User: An aspartate on a helix of an actinomycete acyl carrier protein sits cupped by the backbone of a nanobody loop. What surrounds it?

Target: MSSTYDRLVTLLAEGFGIEPEEVQPETTFADLDLDSLALVELTLAAQEEFGISLGDEDLHATNSMAQTVDVLESKTVAL

Starting nanobody: EVQLVESGGGLVQPGGSLTLSCAASGFTISKFHSAWYRQAPGKKRELVAGIGRYGGLEYMDSVKGRFTISRDNAKNSVYLQMNSLRAEDTAVYYCATLVTIRSGGRPIFALLWGQGTLVTVSS

Here is the predicted structure of the unmutated complex.
């Protein structure tokens, strides 16, 4: 089981009311109707969940879940 | 046994090129996030380039436009193409793969390291 992808899906479900079946690797945050405030909140939650530092441009409305997993893991390898 | 083995290091003149290879055995490298690091004498090991499991690419600023990370799934290998080499690129280069280990509660990330390959850029 890919822990990063699964943790991201869980974060979306628990914090943002998004059902896991709404999410596939190609799904974008825009597809999920997450606005700019929700993305700020998601960024803060992801920093805590993954123990990483994220900037304003790291989670974008046009990013897919797959791209987001790569971003999260890239910040992890940078530590 | 799982392992990463780097090759391709050597002595090269400034402006030259070198291709580093990282062959994985015992696991499928494309299922994991992989990266190249380097460590010059007396300096901290630093992240040079990364390739995500979904193909995302990341480079440190000083190597952008000069270095290219890639993956060949058929050869179970990750590569670093280094062009326009400079003296400051002299270092031992390490391949690493991000793995997960279980430790009560949340999973813990760890890096699986290769042995390293020396790149020397000198006139």
């Amino acid at each position: 089981m890919s822990s990063t992808y699964d943790r991201l899906v869980t974060l979306l479900a628990e914090g943002f009311g998004i059902e896991p079946e709404e999410v596939q690797p190609e799904t974008t945050f825009a597809d999920l109707d997450l606005d700019s405030l929700a993305l700020v909140e998601l960024t803060l939650a992801a920093q805590e969940e993954f123990g990483i530092s994220l900037g304003d441009e790291d989670l974008h409305a046009t990013n897919s879940m797959a791209q987001t997993v790569d971003v999260l893991e890239s910040k992890t390898v940078a530590l | 046994e799982v392992q990463l083995v780097e090759s391709g290091g050597g002595l090269v003149q400034p402006g030259g090129s070198l291709t580093l290879s990282c062959a994985a055995s015992g696991f499928t490298i494309s299922k994991f996030h992989s990266a190249w690091y380097r460590q010059a004498p007396g300096k901290k090991r630093e992240l040079v380039a990364g390739i995500g499991r979904y193909g995302g690419l990341e480079y440190m600023d000083s190597v952008k436009g000069r270095f290219t990370i890639s993956r060949d799934n058929a050869k179970n290998s990750v590569y670093l193409q280094m062009n326009s080499l400079r003296a400051e690129d002299t270092a031992v280069y390490y391949c690493a793969t991000l793995v997960t280990i279980r430790s009560g509660g949340r999973p813990i990330f760890a890096l699986l390291w290769g042995q390293g390959t020396l790149v020397t850029v000198s006139s």

Advisor: That is target D70, numbering each chain sequentially rather than by antibody convention. It hydrogen-bonds to the binder's CDR2 backbone from R53 to G56. Binder R53 also forms a salt bridge with target E73, while binder H33 and L98 lie further along the helix. All structures and outcomes here are computed, not measured.

User: Is I108G+F109T a stronger or weaker binder than its parent, the starting design?

Advisor: A weaker one, by prediction. In CDR3, F109 rests against target T76, while I108 has no steady partner. Both side chains shrink, but the variant cannot be placed reliably, so the cause is unclear.

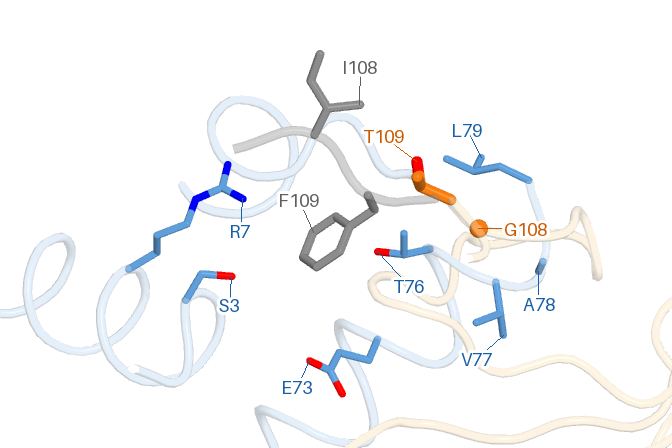
I108G+F109T overlaid on the parent's pose near target R7 and T76, with old side chains gray, new ones orange and target residues blue. Dashes in these pictures mark polar contacts in a single prediction; the description keeps to bonds found in a majority of the models.

User: Is H33K+Y54L beneficial, detrimental or neutral?

Advisor: Strongly detrimental in the model. H33 in CDR1 contacts target E73, S74 and V77, and Y54 in CDR2 covers target A66, V69 and D70. Removing both rings may cost that packing, though no dependable pose emerges.

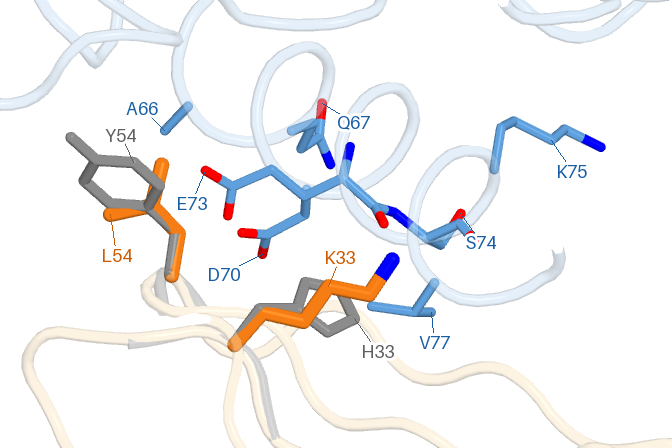
H33K+Y54L overlaid on the parent's pose near target A66, D70 and E73.

User: How should H33K+L98K rank against the parent?

Advisor: Far below it in predicted binding. L98 in CDR3 lies against target E73, T76 and V77. The lysines' placement is uncertain, but their charges may suit this partly nonpolar patch poorly despite its glutamate.

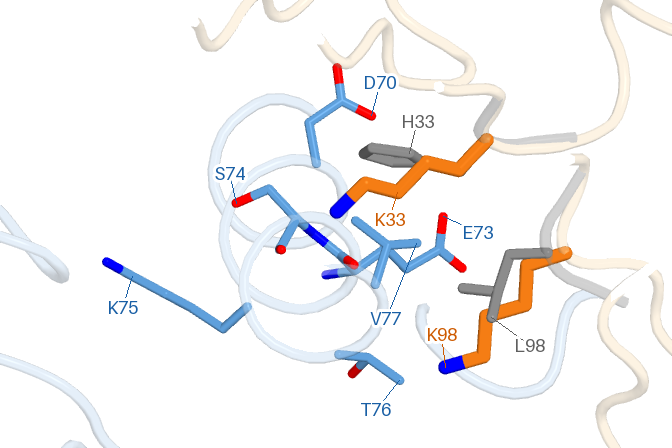
H33K+L98K overlaid on the parent's pose near target E73, T76 and V77.

User: Is R53K+P107E likely to reinforce the interaction?

Advisor: No, it is predicted to undermine it, leaving the pose unresolved. Lysine keeps the charge of binder R53 but may not reproduce its bridge to target E73. Binder P107, which grazes target S3 and R7, changes too, so either edit could be responsible.

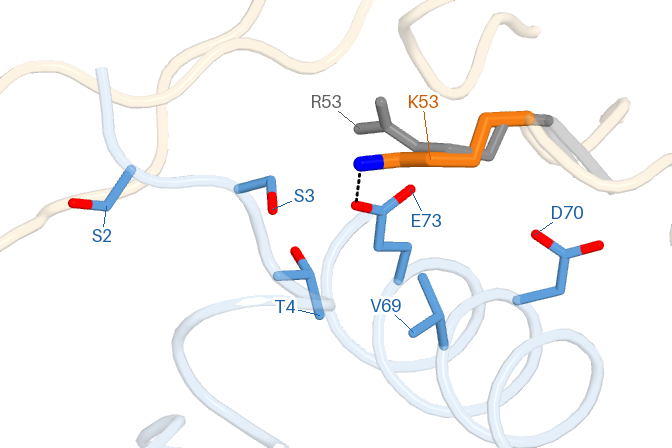
R53K near target D70 and E73.

User: Does I29V+H33V weaken binding?

Advisor: Yes, the predicted loss is large. Binder I29 has no steady contact, so suspicion falls on replacing the polar histidine beside target E73 with nonpolar valine. Without a trustworthy pose, that remains an inference.

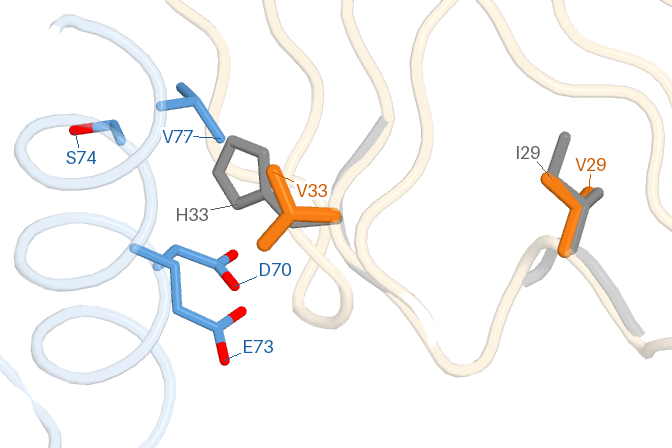
I29V+H33V overlaid on the parent's pose near target E73, S74 and V77.

User: What is the verdict on E58D+T100D?

Advisor: Favourable; predicted binding rises sharply, and this becomes the parent. Binder position 58 has no steady contact before or after. In CDR3, T100 hydrogen-bonds to target S3, whereas D100 only brushes it, so the contacts do not explain the gain. An acid may suit the start of the target's first helix, where backbone amides are exposed.

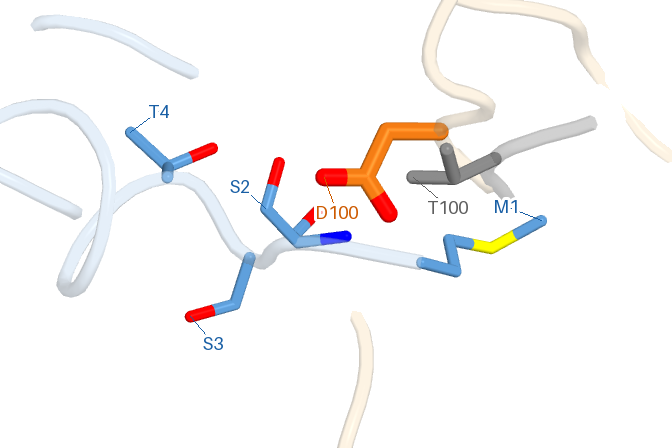
T100D near target S2, S3 and T4.

User: Is F32Y+I108G stronger or weaker than this parent?

Advisor: Stronger, as modelled, and both edits carry forward. Neither ring at binder position 32 steadily engages the target, and G108 gains only a light touch on target R7. Glycine may let CDR3 settle differently, but neither edit is isolated.

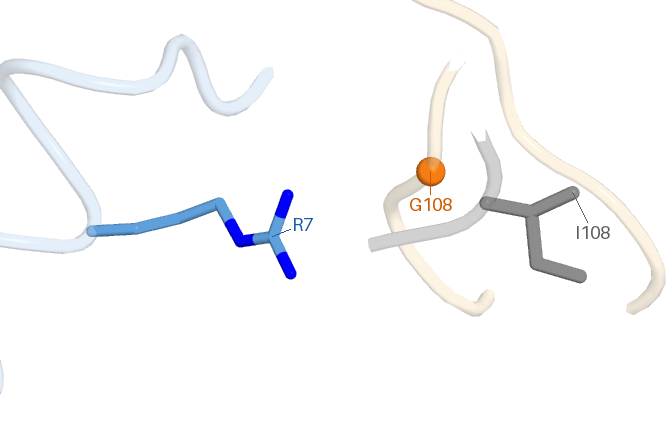
I108G near target R7.

User: Which label fits H33V+F109N: beneficial, detrimental or neutral?

Advisor: Detrimental, by a wide predicted margin. Binder V33 still meets target E73 and V77 but loses S74, and its side chain cannot hydrogen-bond. Binder N109 trades the phenylalanine's packing against target T76 for glancing contact with target S3, T4 and R7.

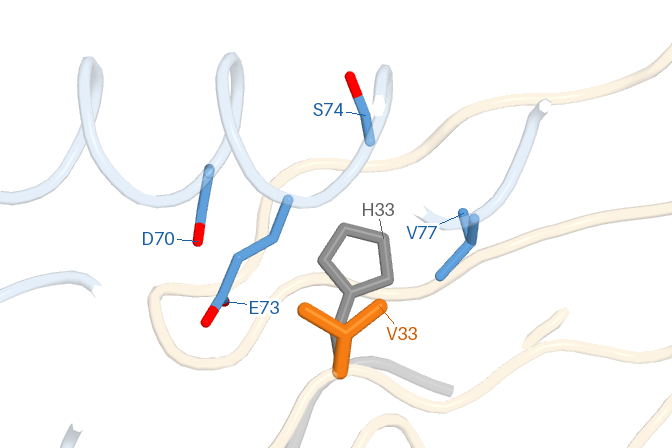
H33V near target E73, S74 and V77.

User: Where does L98F+D100W rank against the parent?

Advisor: Far below in the predictions, with no reliable pose. Phenylalanine may crowd the spot against target E73, T76 and V77 that leucine fills. Tryptophan replaces a small acid beside target S2, S3 and T4 with uncharged bulk.

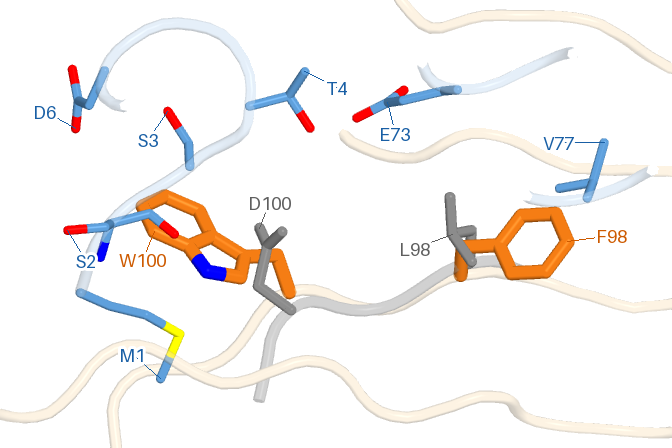
L98F+D100W overlaid on the parent's pose near target S3, E73 and V77.

User: Should Y54H+G56Y reinforce the interaction?

Advisor: No, the model has it weakened. Binder H54 keeps the tyrosine's contacts and adds hydrogen bonds to target D70 and the backbone of target A66. Binder Y56 keeps its backbone bond and adds packing on target D70, V71 and S74. These extra contacts do not explain the decline; losing glycine might strain the loop.

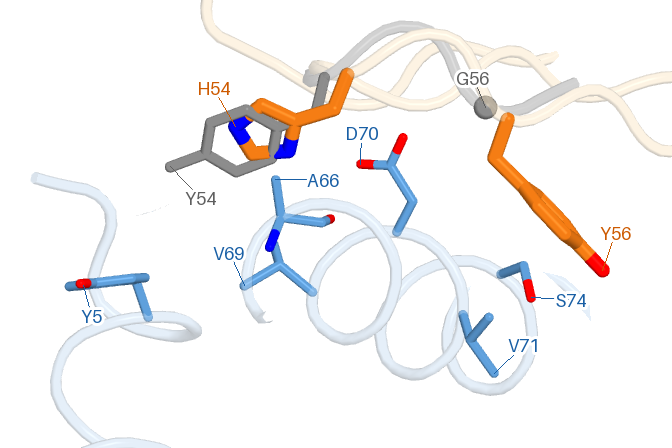
Y54H+G56Y near target A66, D70, V71 and S74.

User: Does Y54D+L98F weaken binding?

Advisor: Yes, severely, according to the prediction. Aspartate removes the ring covering target A66 and V69 and would bring a like charge toward target D70. Phenylalanine may again fit poorly at binder position 98, but the new arrangement is uncertain.

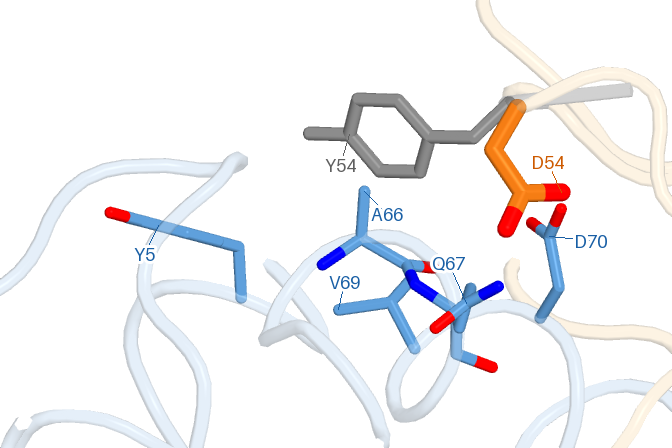
Y54D overlaid on the parent's pose near target A66, V69 and D70.

User: What verdict would you give K31E+D100S?

Advisor: Unfavourable; computed binding falls steeply. Binder position 31 has no steady contact either way. Binder S100 lies against target M1, whereas the aspartate skims target S2, S3 and T4. This fits a preference for an acid there, although the charge reversal in CDR1 could also matter.

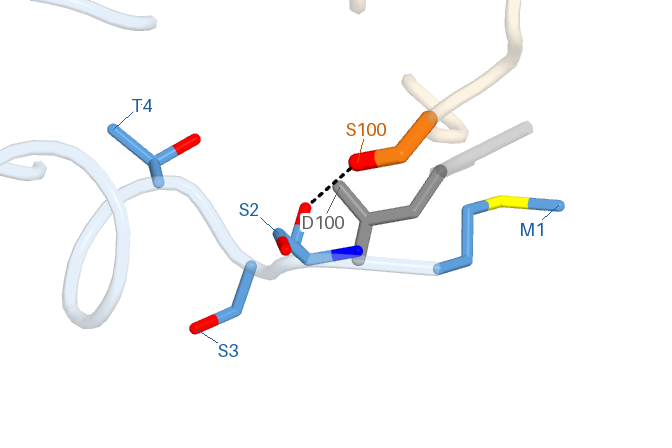
D100S near target M1, S2 and S3.

User: Does H33T+F109T make a stronger binder or a weaker one?

Advisor: A stronger one is predicted, and it becomes the parent. Binder T33 gives up target S74 and V77 but hydrogen-bonds to target E73, which the similarly sized valine cannot do. Binder T109 only skims target S3, T4 and T76, while binder D100 and the G108 backbone gain hydrogen bonds to target S3. I108G+F109T fared worse in the starting design, yet both edits are now present, so their effect may depend on context.

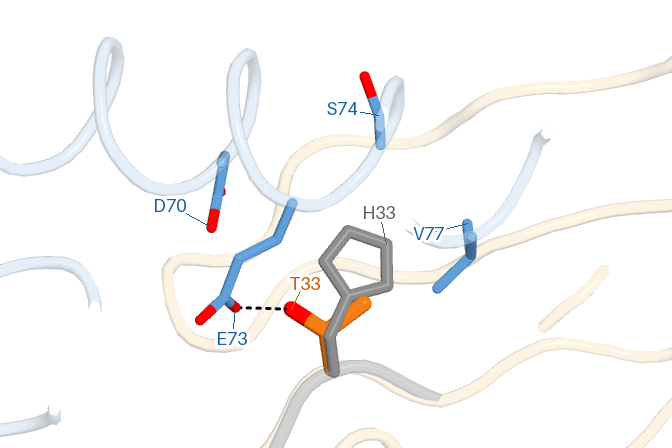
H33T near target E73, S74 and V77.

User: Would you call I101T+G108H beneficial, detrimental or neutral?

Advisor: Detrimental, as computed. Binder H108 keeps the backbone bond to target S3, but binder position 101 loses its faint contact with that serine, and binder D100 no longer presses against it. CDR3 may sit less snugly.

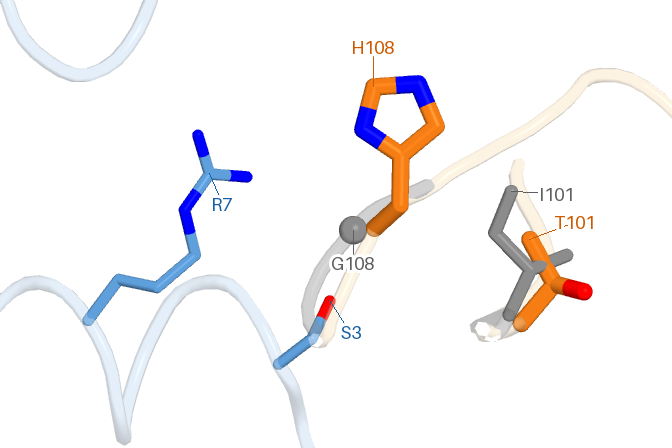
I101T+G108H near target S3 and R7.

User: How does L98Y+G108H rank against the parent?

Advisor: Far below it in modelled binding, and the pose is uncertain. The drop exceeds that of the previous trial, which shares G108H. This suggests that tyrosine is too bulky for the leucine's place against target E73, T76 and V77.

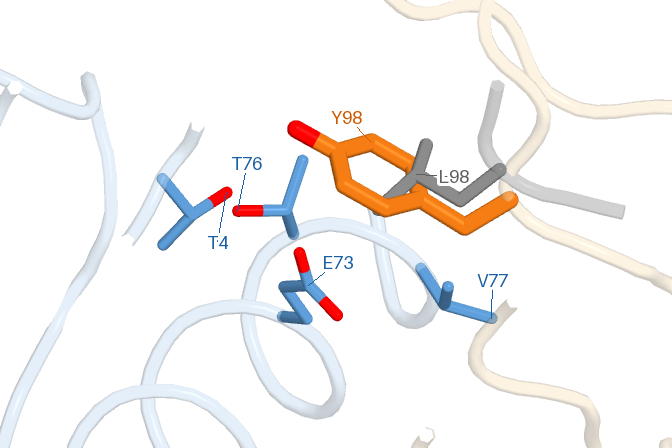
L98Y near target E73, T76 and V77.

User: Is Y54K+G55N likely to reinforce binding?

Advisor: No, it is expected to undermine it badly. Both parent residues bond to target D70 through their backbones. Lysine lacks the tyrosine's flat packing face, and asparagine may reshape the turn, though no clear pose shows this.

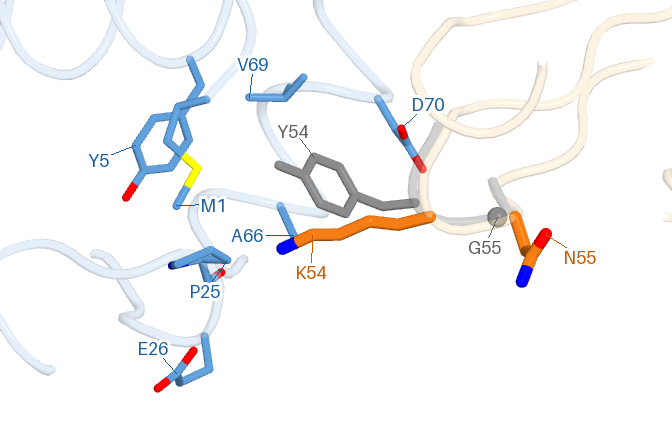
Y54K+G55N overlaid on the parent's pose near target A66, V69 and D70.

User: Does D100E+T109L weaken binding?

Advisor: No, predicted binding looks about the same, so the parent stays. Binder E100 rests on target M1 and S3, and the hydrogen bonds from binder positions 100 and 108 to that serine disappear. Binder L109 gains packing against target T76, which may compensate, along with the retained charge.

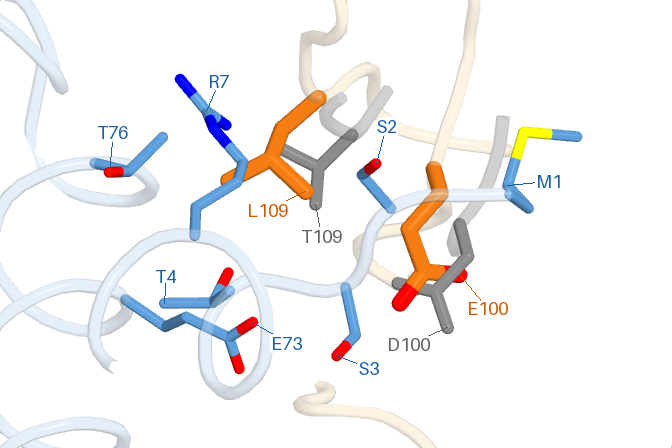
D100E+T109L near target M1, S3 and T76.

User: What is your verdict on G52D+L98P?

Advisor: Unfavourable; predicted binding drops greatly, with no settled pose. Binder G52 lies just within reach of target D70, where another acid could be repelled. Proline would remove the leucine's packing and may distort the base of CDR3.

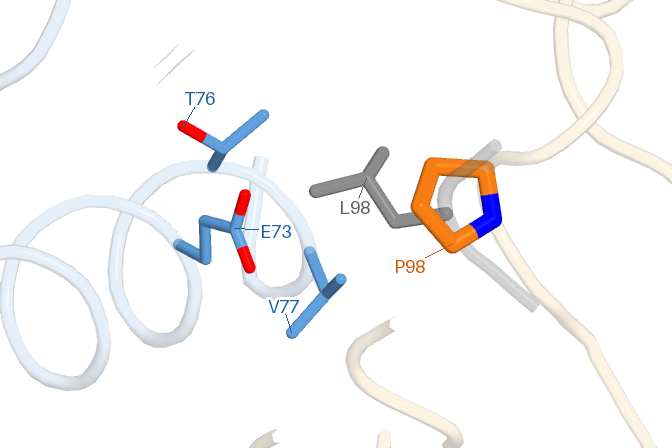
L98P overlaid on the parent's pose near target E73, T76 and V77.

User: Is D100I+T109L stronger or weaker than the parent?

Advisor: Much weaker in the prediction, and it cannot be placed reliably. Isoleucine's side chain cannot make the aspartate's hydrogen bonds to target S3. This variant differs from the roughly neutral D100E+T109L only at binder position 100, so here an acid clearly fares better than a branched hydrocarbon.

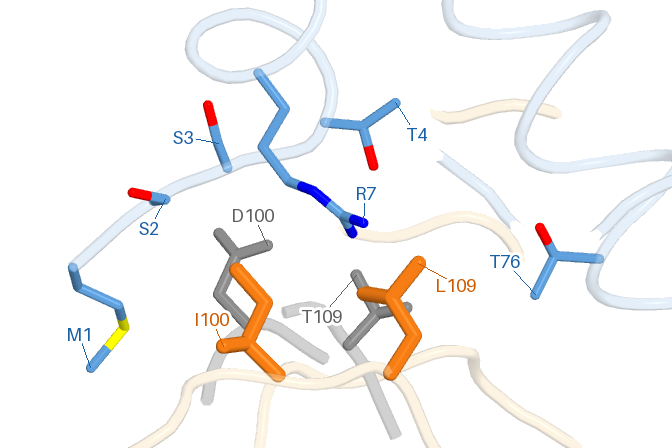
D100I+T109L overlaid on the parent's pose near target S3 and T76.

User: Which design comes out best overall?

Advisor: The one carrying F32Y+H33T+E58D+T100D+I108G+F109T. It is predicted to bind far better than the start, with a confidently modelled interface.

Its sequence: EVQLVESGGGLVQPGGSLTLSCAASGFTISKYTSAWYRQAPGKKRELVAGIGRYGGLDYMDSVKGRFTISRDNAKNSVYLQMNSLRAEDTAVYYCATLVDIRSGGRPGTALLWGQGTLVTVSS

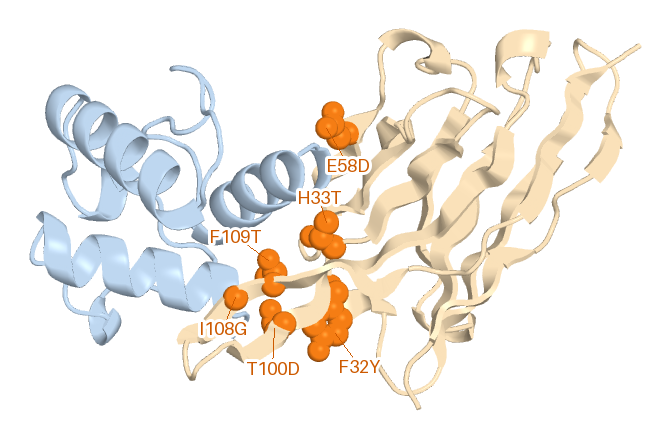
The whole final complex, with the target pale blue, the binder pale orange and side chains that differ from the start as orange spheres.

User: What does this target want from a binder?

Advisor: The predictions favour a CDR2 backbone cupping target D70, with its glycines retained, binder Y54 covering target A66 and V69, and binder R53 bridging to target E73. They favour a compact hydrogen-bonding residue such as threonine at binder position 33, and leucine at 98 against target E73, T76 and V77. Framework Y37 and L47 hold the helix end at target V77 and A78, though no trial tests them. Near target S3, the preference is for an acid at binder position 100, supported by the backbone of binder G108.

They disfavour lysine or valine at binder position 33, aromatics, lysine or proline at 98, uncharged residues at 100, and acids facing target D70. Because the edits all come in pairs, most of these single-position preferences remain inferences.